Student: The target is a DUF4288 domain-containing protein from an unclassified Caudoviricetes phage: MGWSIALIQNTVVVPEEERMAVAKKLIKVTDKFWDVDETISGVDAMNVVFYGGKLEFDGDDMEHMDYVTGNDEACAALAAAGATGRLTFGSLEGDNRGTFWGVEFASGHYRRLRATTADINWNIGTSIPA

The starting binder is a nanobody, numbered sequentially: QVQLVETGGGLVQAGGSLRLSCVASGGSYSPLMMGWFRQAPGKERDFVAGILLKRYTTLYQDSVKGRFTISRDNAKNTVYLQMNSLKPEDTAVYYCKARLWSLSSPHDYDDVWGRGTLVTVSS

Modelled complex:
């Protein structure tokens, strides 16, 4: 049994003028893209890290992989670039099943988010007769 | 467990062309990225070209830009390296590499290498 996670929310927005610089930084600090971090162009870095202005790595399935929220250098780089919004995940299997985590960016800062299934507050619907 | 098999190596005259293929098989899921490295005698293994498998961004070492093209077959876990305008300094064993996410951690990956295929470019 391995890890199984899901992307819950990705509302992260980086100002357009900051995307090239932060993309190069993210490639370096995540160390997921072999030996290209020293020579990669800014345009290629943007194409790896962003899709349609959204933080969405190529060669990474952010619906199943989390290279960012546990990486202080990545989070700090995004915050310094003026990122806003949330990136959150949940665990579906294994010892961490029913846990949720993420990061929220605002005002040049970031903070980590955590929750468990015990934090769920159900809205109870009406009873439906047979 | 993923296995990588390279084909297409051989002997070619300078200025010629070769097409390398790398087939990934035996895994439960597709790799995150695939690429080519090469190792000439007495040298370290160097990155040549890579393709990221979500949106197909391609990346190249500067010395091969404009001469080599990496591509993939959408219907198969296969990547190709089209090598044009070959030079004697391109002589090397070419290795396919794949990167998979780790089954033990969502923050890590596992790399897999092929056995390599020899490319010899004569002057």
């Amino acid at each position: 049994m391995g890890w199984s996670i899901a992307l819950i929310q990705n509302t992260v927005v980086v100002p357009e003028e900051e995307r090239m610089a932060v993309a190069k930084k993210l490639i370096k600090v995540t160390d997921k893209f072999w030996d290209v971090d020293e020579t990669i162009s800014g345009v290629d870095a943007m194409n790896v890290v962003f899709y349609g202005g959204k933080l969405e790595f190529d060669g990474d399935d952010m619906e199943h992989m989390d290279y960012v929220t546990g990486n202080d250098e990545a989070c700090a780089a995004l915050a310094a670039a003026g990122a806003t919004g949330r990136l959150t995940f949940g665990s579906l299997e294994g010892d961490n099943r029913g846990t949720f985590w993420g990061v929220e960016f605002a005002s040049g800062h970031y903070r980590r988010l955590r929750a468990t299934t015990a934090d769920i507050n159900w809205n109870i619907g009406t009873s439906i007769p047979a | 467990q993923v296995q990588l098999v390279e084909t297409g190596g051989g002997l070619v005259q300078a200025g010629g062309s070769l097409r390398l293929s790398c087939v990934a098989s035996g895994g439960s899921y597709s790799p995150l990225m695939m690429g080519w490295f090469r190792q000439a005698p007495g040298k370290e293994r160097d990155f040549v070209a890579g393709i990221l498998l979500k949106r197909y961004t391609t990346l190249y070492q500067d010395s091969v830009k404009g001469r080599f093209t990496i591509s993939r077959d959408n219907a198969k876990n296969t990547v190709y390296l089209q090598m044009n305008s070959l030079k004697p300094e391109d002589t090397a064993v070419y290795y396919c590499k794949a990167r998979l996410w780790s089954l033990s951690s969502p923050h890590d990956y596992d790399d897999v290498w092929g056995r390599g295929t020899l490319v010899t470019v004569s002057s």

Where do they meet?

Tutor: The binder covers target F33 and W34, a helix bearing N47 and V48, and an acidic loop around D58. All structures and outcomes here are computed predictions about the interface, not measurements. Each trial is compared with the parent sequence, the best so far.

Student: In CDR2, K54 forms a salt bridge with target E56 and contacts D58. Does K54S compromise recognition?

Tutor: Yes, predicted recognition suffers. Serine keeps the backbone hydrogen bond to D58 but loses the salt bridge and packing. This acidic loop probably prefers a positive neighbor.

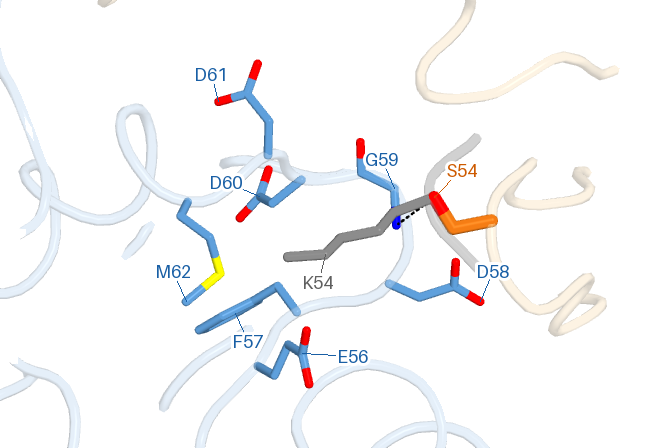
K54S beside target E56 through M62, with old side chains gray, new ones orange and target residues blue. Each close-up shows one of several predicted models, with close polar atoms joined by dashes; some don't hold up in repeat predictions, and the text doesn't count them.

Student: M33 packs against target F33 and W34, Y56's backbone bonds to D58, and P106 touches W3, I5 and D66. What would you expect from M33K/Y56G/P106G?

Tutor: Expect much weaker binding. No reliable pose emerges. Charge against aromatic rings or floppier loops could be responsible, but these replacements aren't separated.

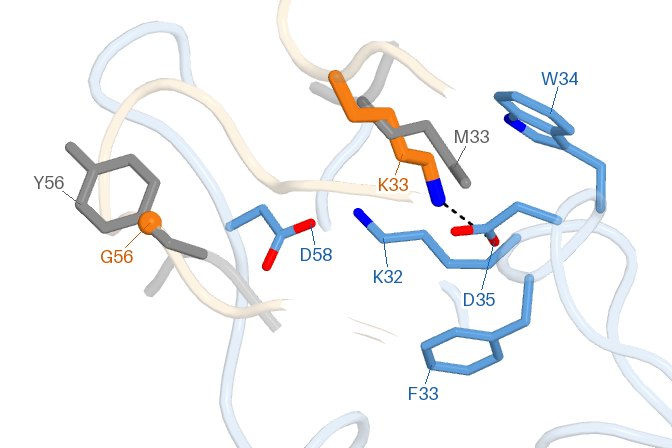
M33K and Y56G with target F33, W34 and D58.

Student: L52 packs against target F33, V48 and D58. Does L52Y/K54L/P106L, which also changes those lysine and proline contacts, weaken the interaction?

Tutor: No, the modelled interaction tightens, and this becomes the parent sequence. The pose shifts: Y52 hydrogen-bonds to target W34 and packs against W34, V48 and D58, L54 meets G59, and L106 has no lasting partner. Tyrosine's ring and hydroxyl plausibly suit this mixed surface, though credit cannot be assigned individually.

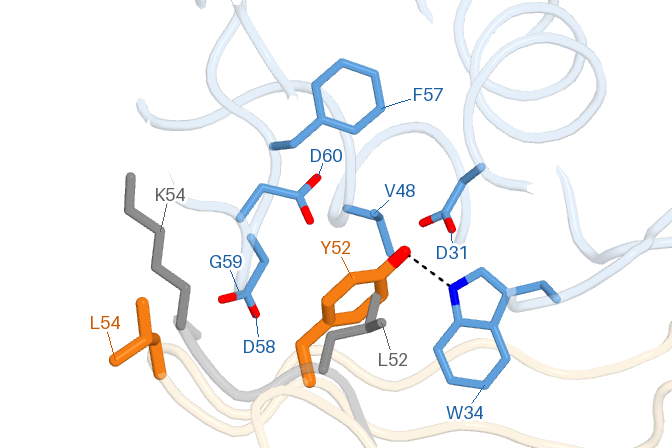
L52Y and L54's replacement of K54, near target W34, V48, D58 and G59.

Student: L32 has no stable contact, Y56 bonds to target D58, and R99 pairs with D31 and touches F33. Does L32K/Y56I/R99D compromise recognition?

Tutor: Yes, severely, in the prediction. K32 grazes target G59 and H64, I56 scarcely reaches D58, and D99 keeps F33 but loses the salt bridge. Repulsion from D31 may contribute.

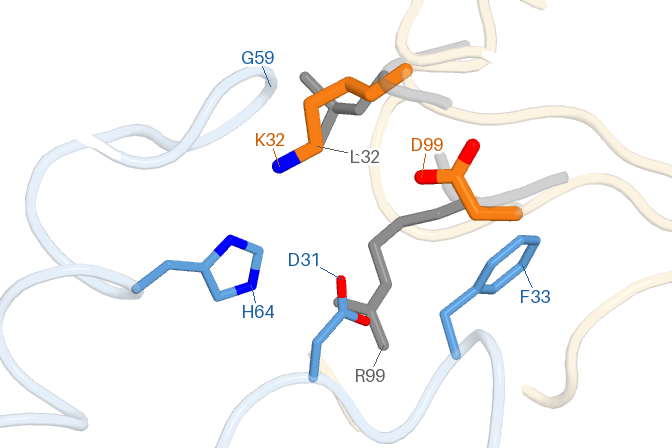
R99D and L32K with target D31, F33, G59 and H64.

Student: In CDR3, D111 rests against target F33. What would you expect from D111T?

Tutor: Expect roughly unchanged binding, so the parent sequence stays. Threonine also meets F33, suggesting that contact needs no charge.

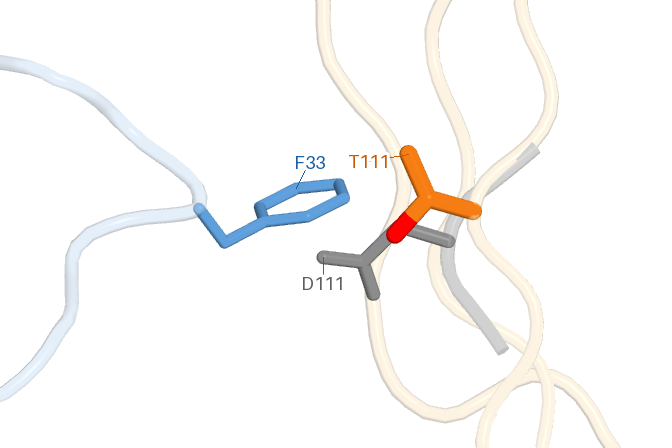
D111T beside target F33.

Student: T57 packs against target N47, V48 and D58, hydrogen-bonding to D58 through both side chain and backbone. Does T57I weaken the interaction?

Tutor: Yes, the computed interaction is far weaker. Isoleucine still touches N47 and V48, but both bonds disappear, as do binder R55's bonds to E56 and D58. Threonine's small size and hydroxyl probably organize this network.

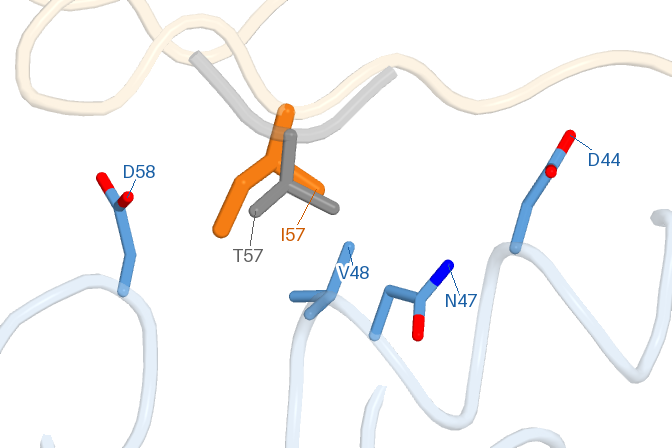
T57I among target D44, N47, V48 and D58.

Student: L59 nestles among target I27, W34, I40, D44 and A45. Does L59I compromise recognition?

Tutor: Yes, predicted recognition falls sharply. Isoleucine loses I27 and A45, while binder residues 60 to 62 lose contacts with target T39 and S41. Branching nearer the backbone apparently fits this hydrophobic pocket poorly.

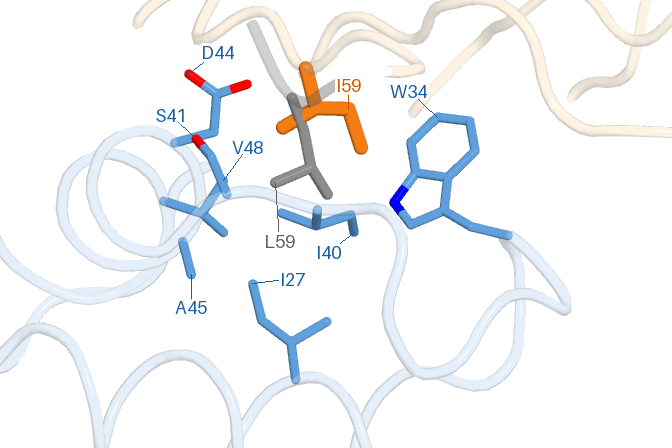
L59I among target I27, W34, I40, D44 and A45.

Student: S102 in CDR3 has no consistent partner. What would you expect from S102T?

Tutor: Expect similar binding. Threonine finds no partner either, and isn't retained.

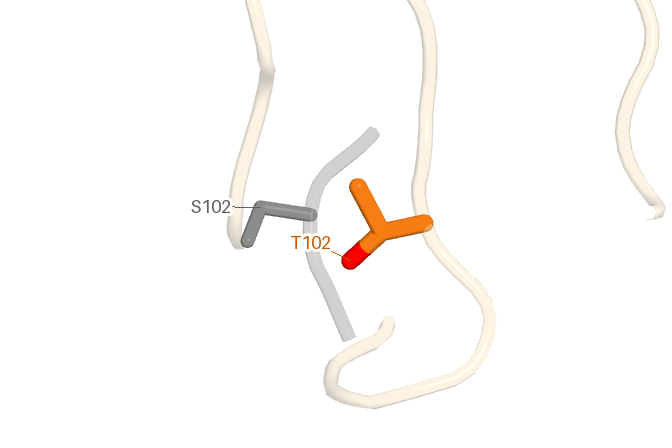
S102T, with the old binder overlaid on the new pose and no target residue close enough to draw.

Student: L32 in CDR1 also lacks steady contact. Does L32D weaken the interaction?

Tutor: No, the modelled interaction is essentially unaffected, and leucine stays. Aspartate doesn't engage the target either, which probably explains the tolerance.

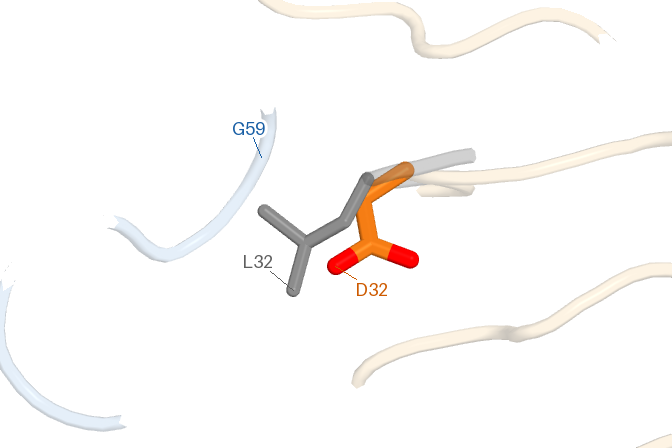
L32D near target G59.

Student: L54 packs against target G59. Does L54K compromise recognition?

Tutor: No, predicted recognition improves, giving a new parent sequence. The restored lysine also touches G59, without recovering its salt bridge, so contacts alone don't explain the gain. General attraction to the acidic loop would fit lysine outperforming both serine and leucine.

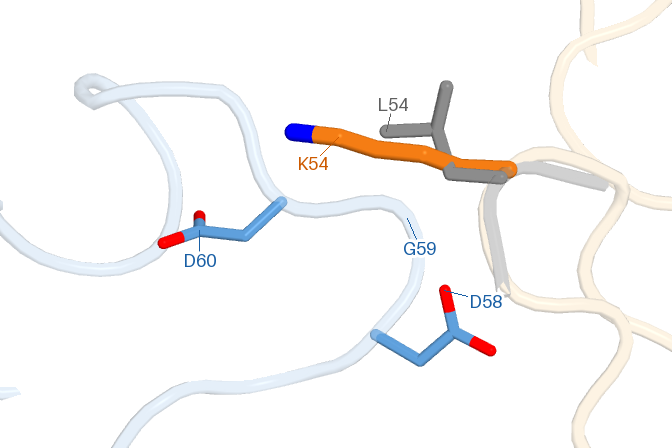
L54K beside target D58, G59 and D60.

Student: Y52 now hydrogen-bonds to target D31 and W34, T57 holds D58, and L106 touches M1. What would you expect from Y52F/T57I/L106V?

Tutor: Expect far weaker binding. The pose moves, with F52 against target F33, V48 and D58, I57 against N47, V48 and D58, and V106 against I5. Both hydroxyls and their bonds are gone. T57I is damaging alone, so the other replacements' roles are uncertain.

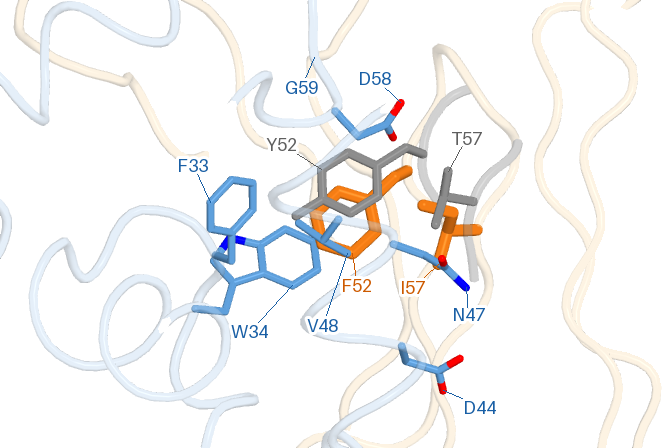
Y52F and T57I near target F33, W34, N47, V48 and D58.

Student: K97 packs against target F33 and bonds to its backbone, L106 touches M1, and H107 hydrogen-bonds to E63. Does K97F/L106F/H107M weaken the interaction?

Tutor: Yes, the prediction is much poorer, with no trustworthy pose. Lost polar groups or added bulk might explain it, but no single replacement can be blamed.

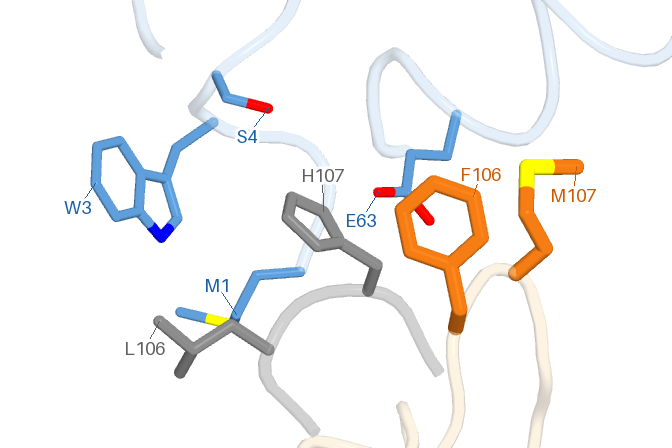
H107M and L106F overlaid on the earlier design's pose, near target M1, W3, S4 and E63.

Student: Y56 bonds to target D58 through its backbone. Does Y56D compromise recognition?

Tutor: Yes, predicted recognition drops steeply, leaving no dependable pose. A backbone bond doesn't explain that sensitivity. Aspartate may repel D58, or tyrosine may support the loop's shape, which would also fit the poor variants containing glycine or isoleucine here.

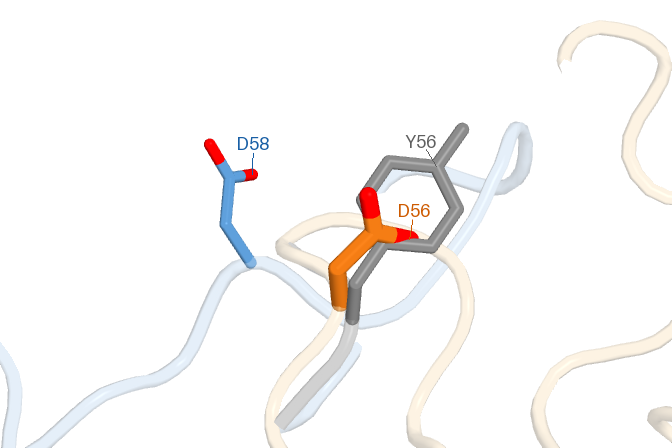
Y56D beside target D58.

Student: Besides bonding to target D31 and W34, Y52 packs against W34, V48 and D58. What would you expect from Y52I?

Tutor: Expect much weaker binding, with no convincing pose. Isoleucine lacks the ring and hydroxyl. Since the starting leucine does support a pose, isoleucine's shape probably matters too.

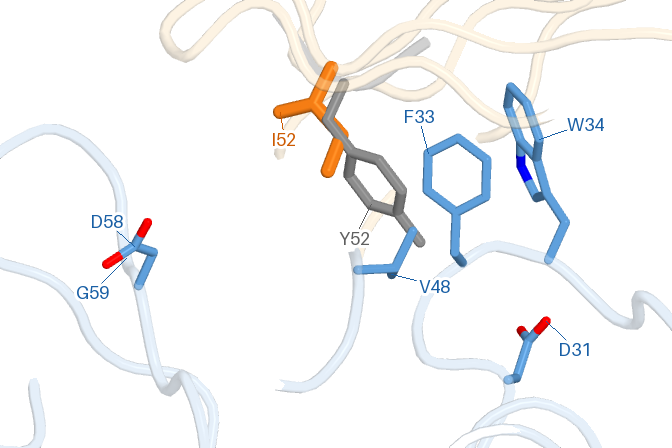
Y52I among target D31, W34, V48 and D58.

Student: R55 bonds to the backbone of target N47 and E56 and contacts Y51 and D58. A98 brushes F33, and D111 packs against it. Does R55L/A98I/D111S weaken the interaction?

Tutor: Yes, the computed interaction weakens. L55 packs against target D58 and G59 without hydrogen bonds, and binder T57 loses its backbone bond to D58. I98 and S111 meet F33 much as before, making arginine's loss the likeliest cause, though it isn't isolated.

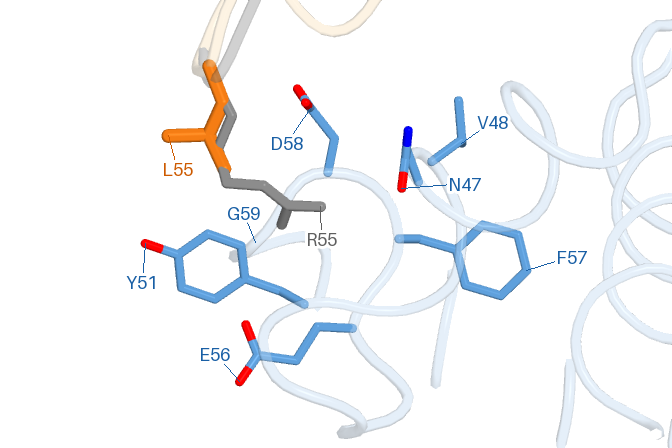
R55L near target N47, Y51, E56, D58 and G59.

Student: H107 hydrogen-bonds to target E63. Does H107N compromise recognition?

Tutor: No, predicted recognition is about the same, and histidine stays. Asparagine only skims E63, so that bond seems dispensable.

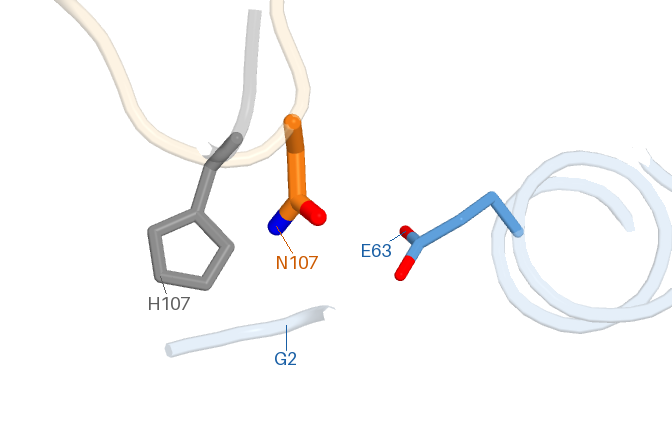
H107N near target G2 and E63, with the old binder overlaid on the new pose.

Student: Which design comes out best?

Tutor: The one carrying L52Y/P106L, with K54 restored. It has a confident modelled interface and is predicted to bind far better than the start: QVQLVETGGGLVQAGGSLRLSCVASGGSYSPLMMGWFRQAPGKERDFVAGIYLKRYTTLYQDSVKGRFTISRDNAKNTVYLQMNSLKPEDTAVYYCKARLWSLSSLHDYDDVWGRGTLVTVSS

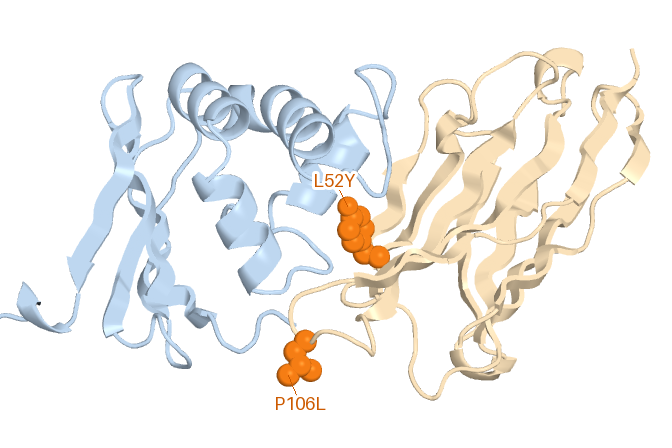
The final complex, target pale blue and binder pale orange, with side chains differing from the start as orange spheres.

Student: What does this target want from a binder?

Tutor: The predictions favor an interface centered on CDR2. They favor tyrosine at 52, bonding to target D31 and W34, and lysine at 54, beside the acidic loop. Around target D58, they favor threonine's hydroxyl at 57, tyrosine at 56 and probably arginine at 55. Leucine at 59 fills the pocket by target I27, W34 and I40, while binder M33, F37 and F47 add hydrophobic packing on W34.

Binder positions 32, 102, 107 and 111 tolerate the single replacements tried. The predictions argue against isoleucine at 52, 57 or 59, aspartate at 56, and giving up the positive charge at 54.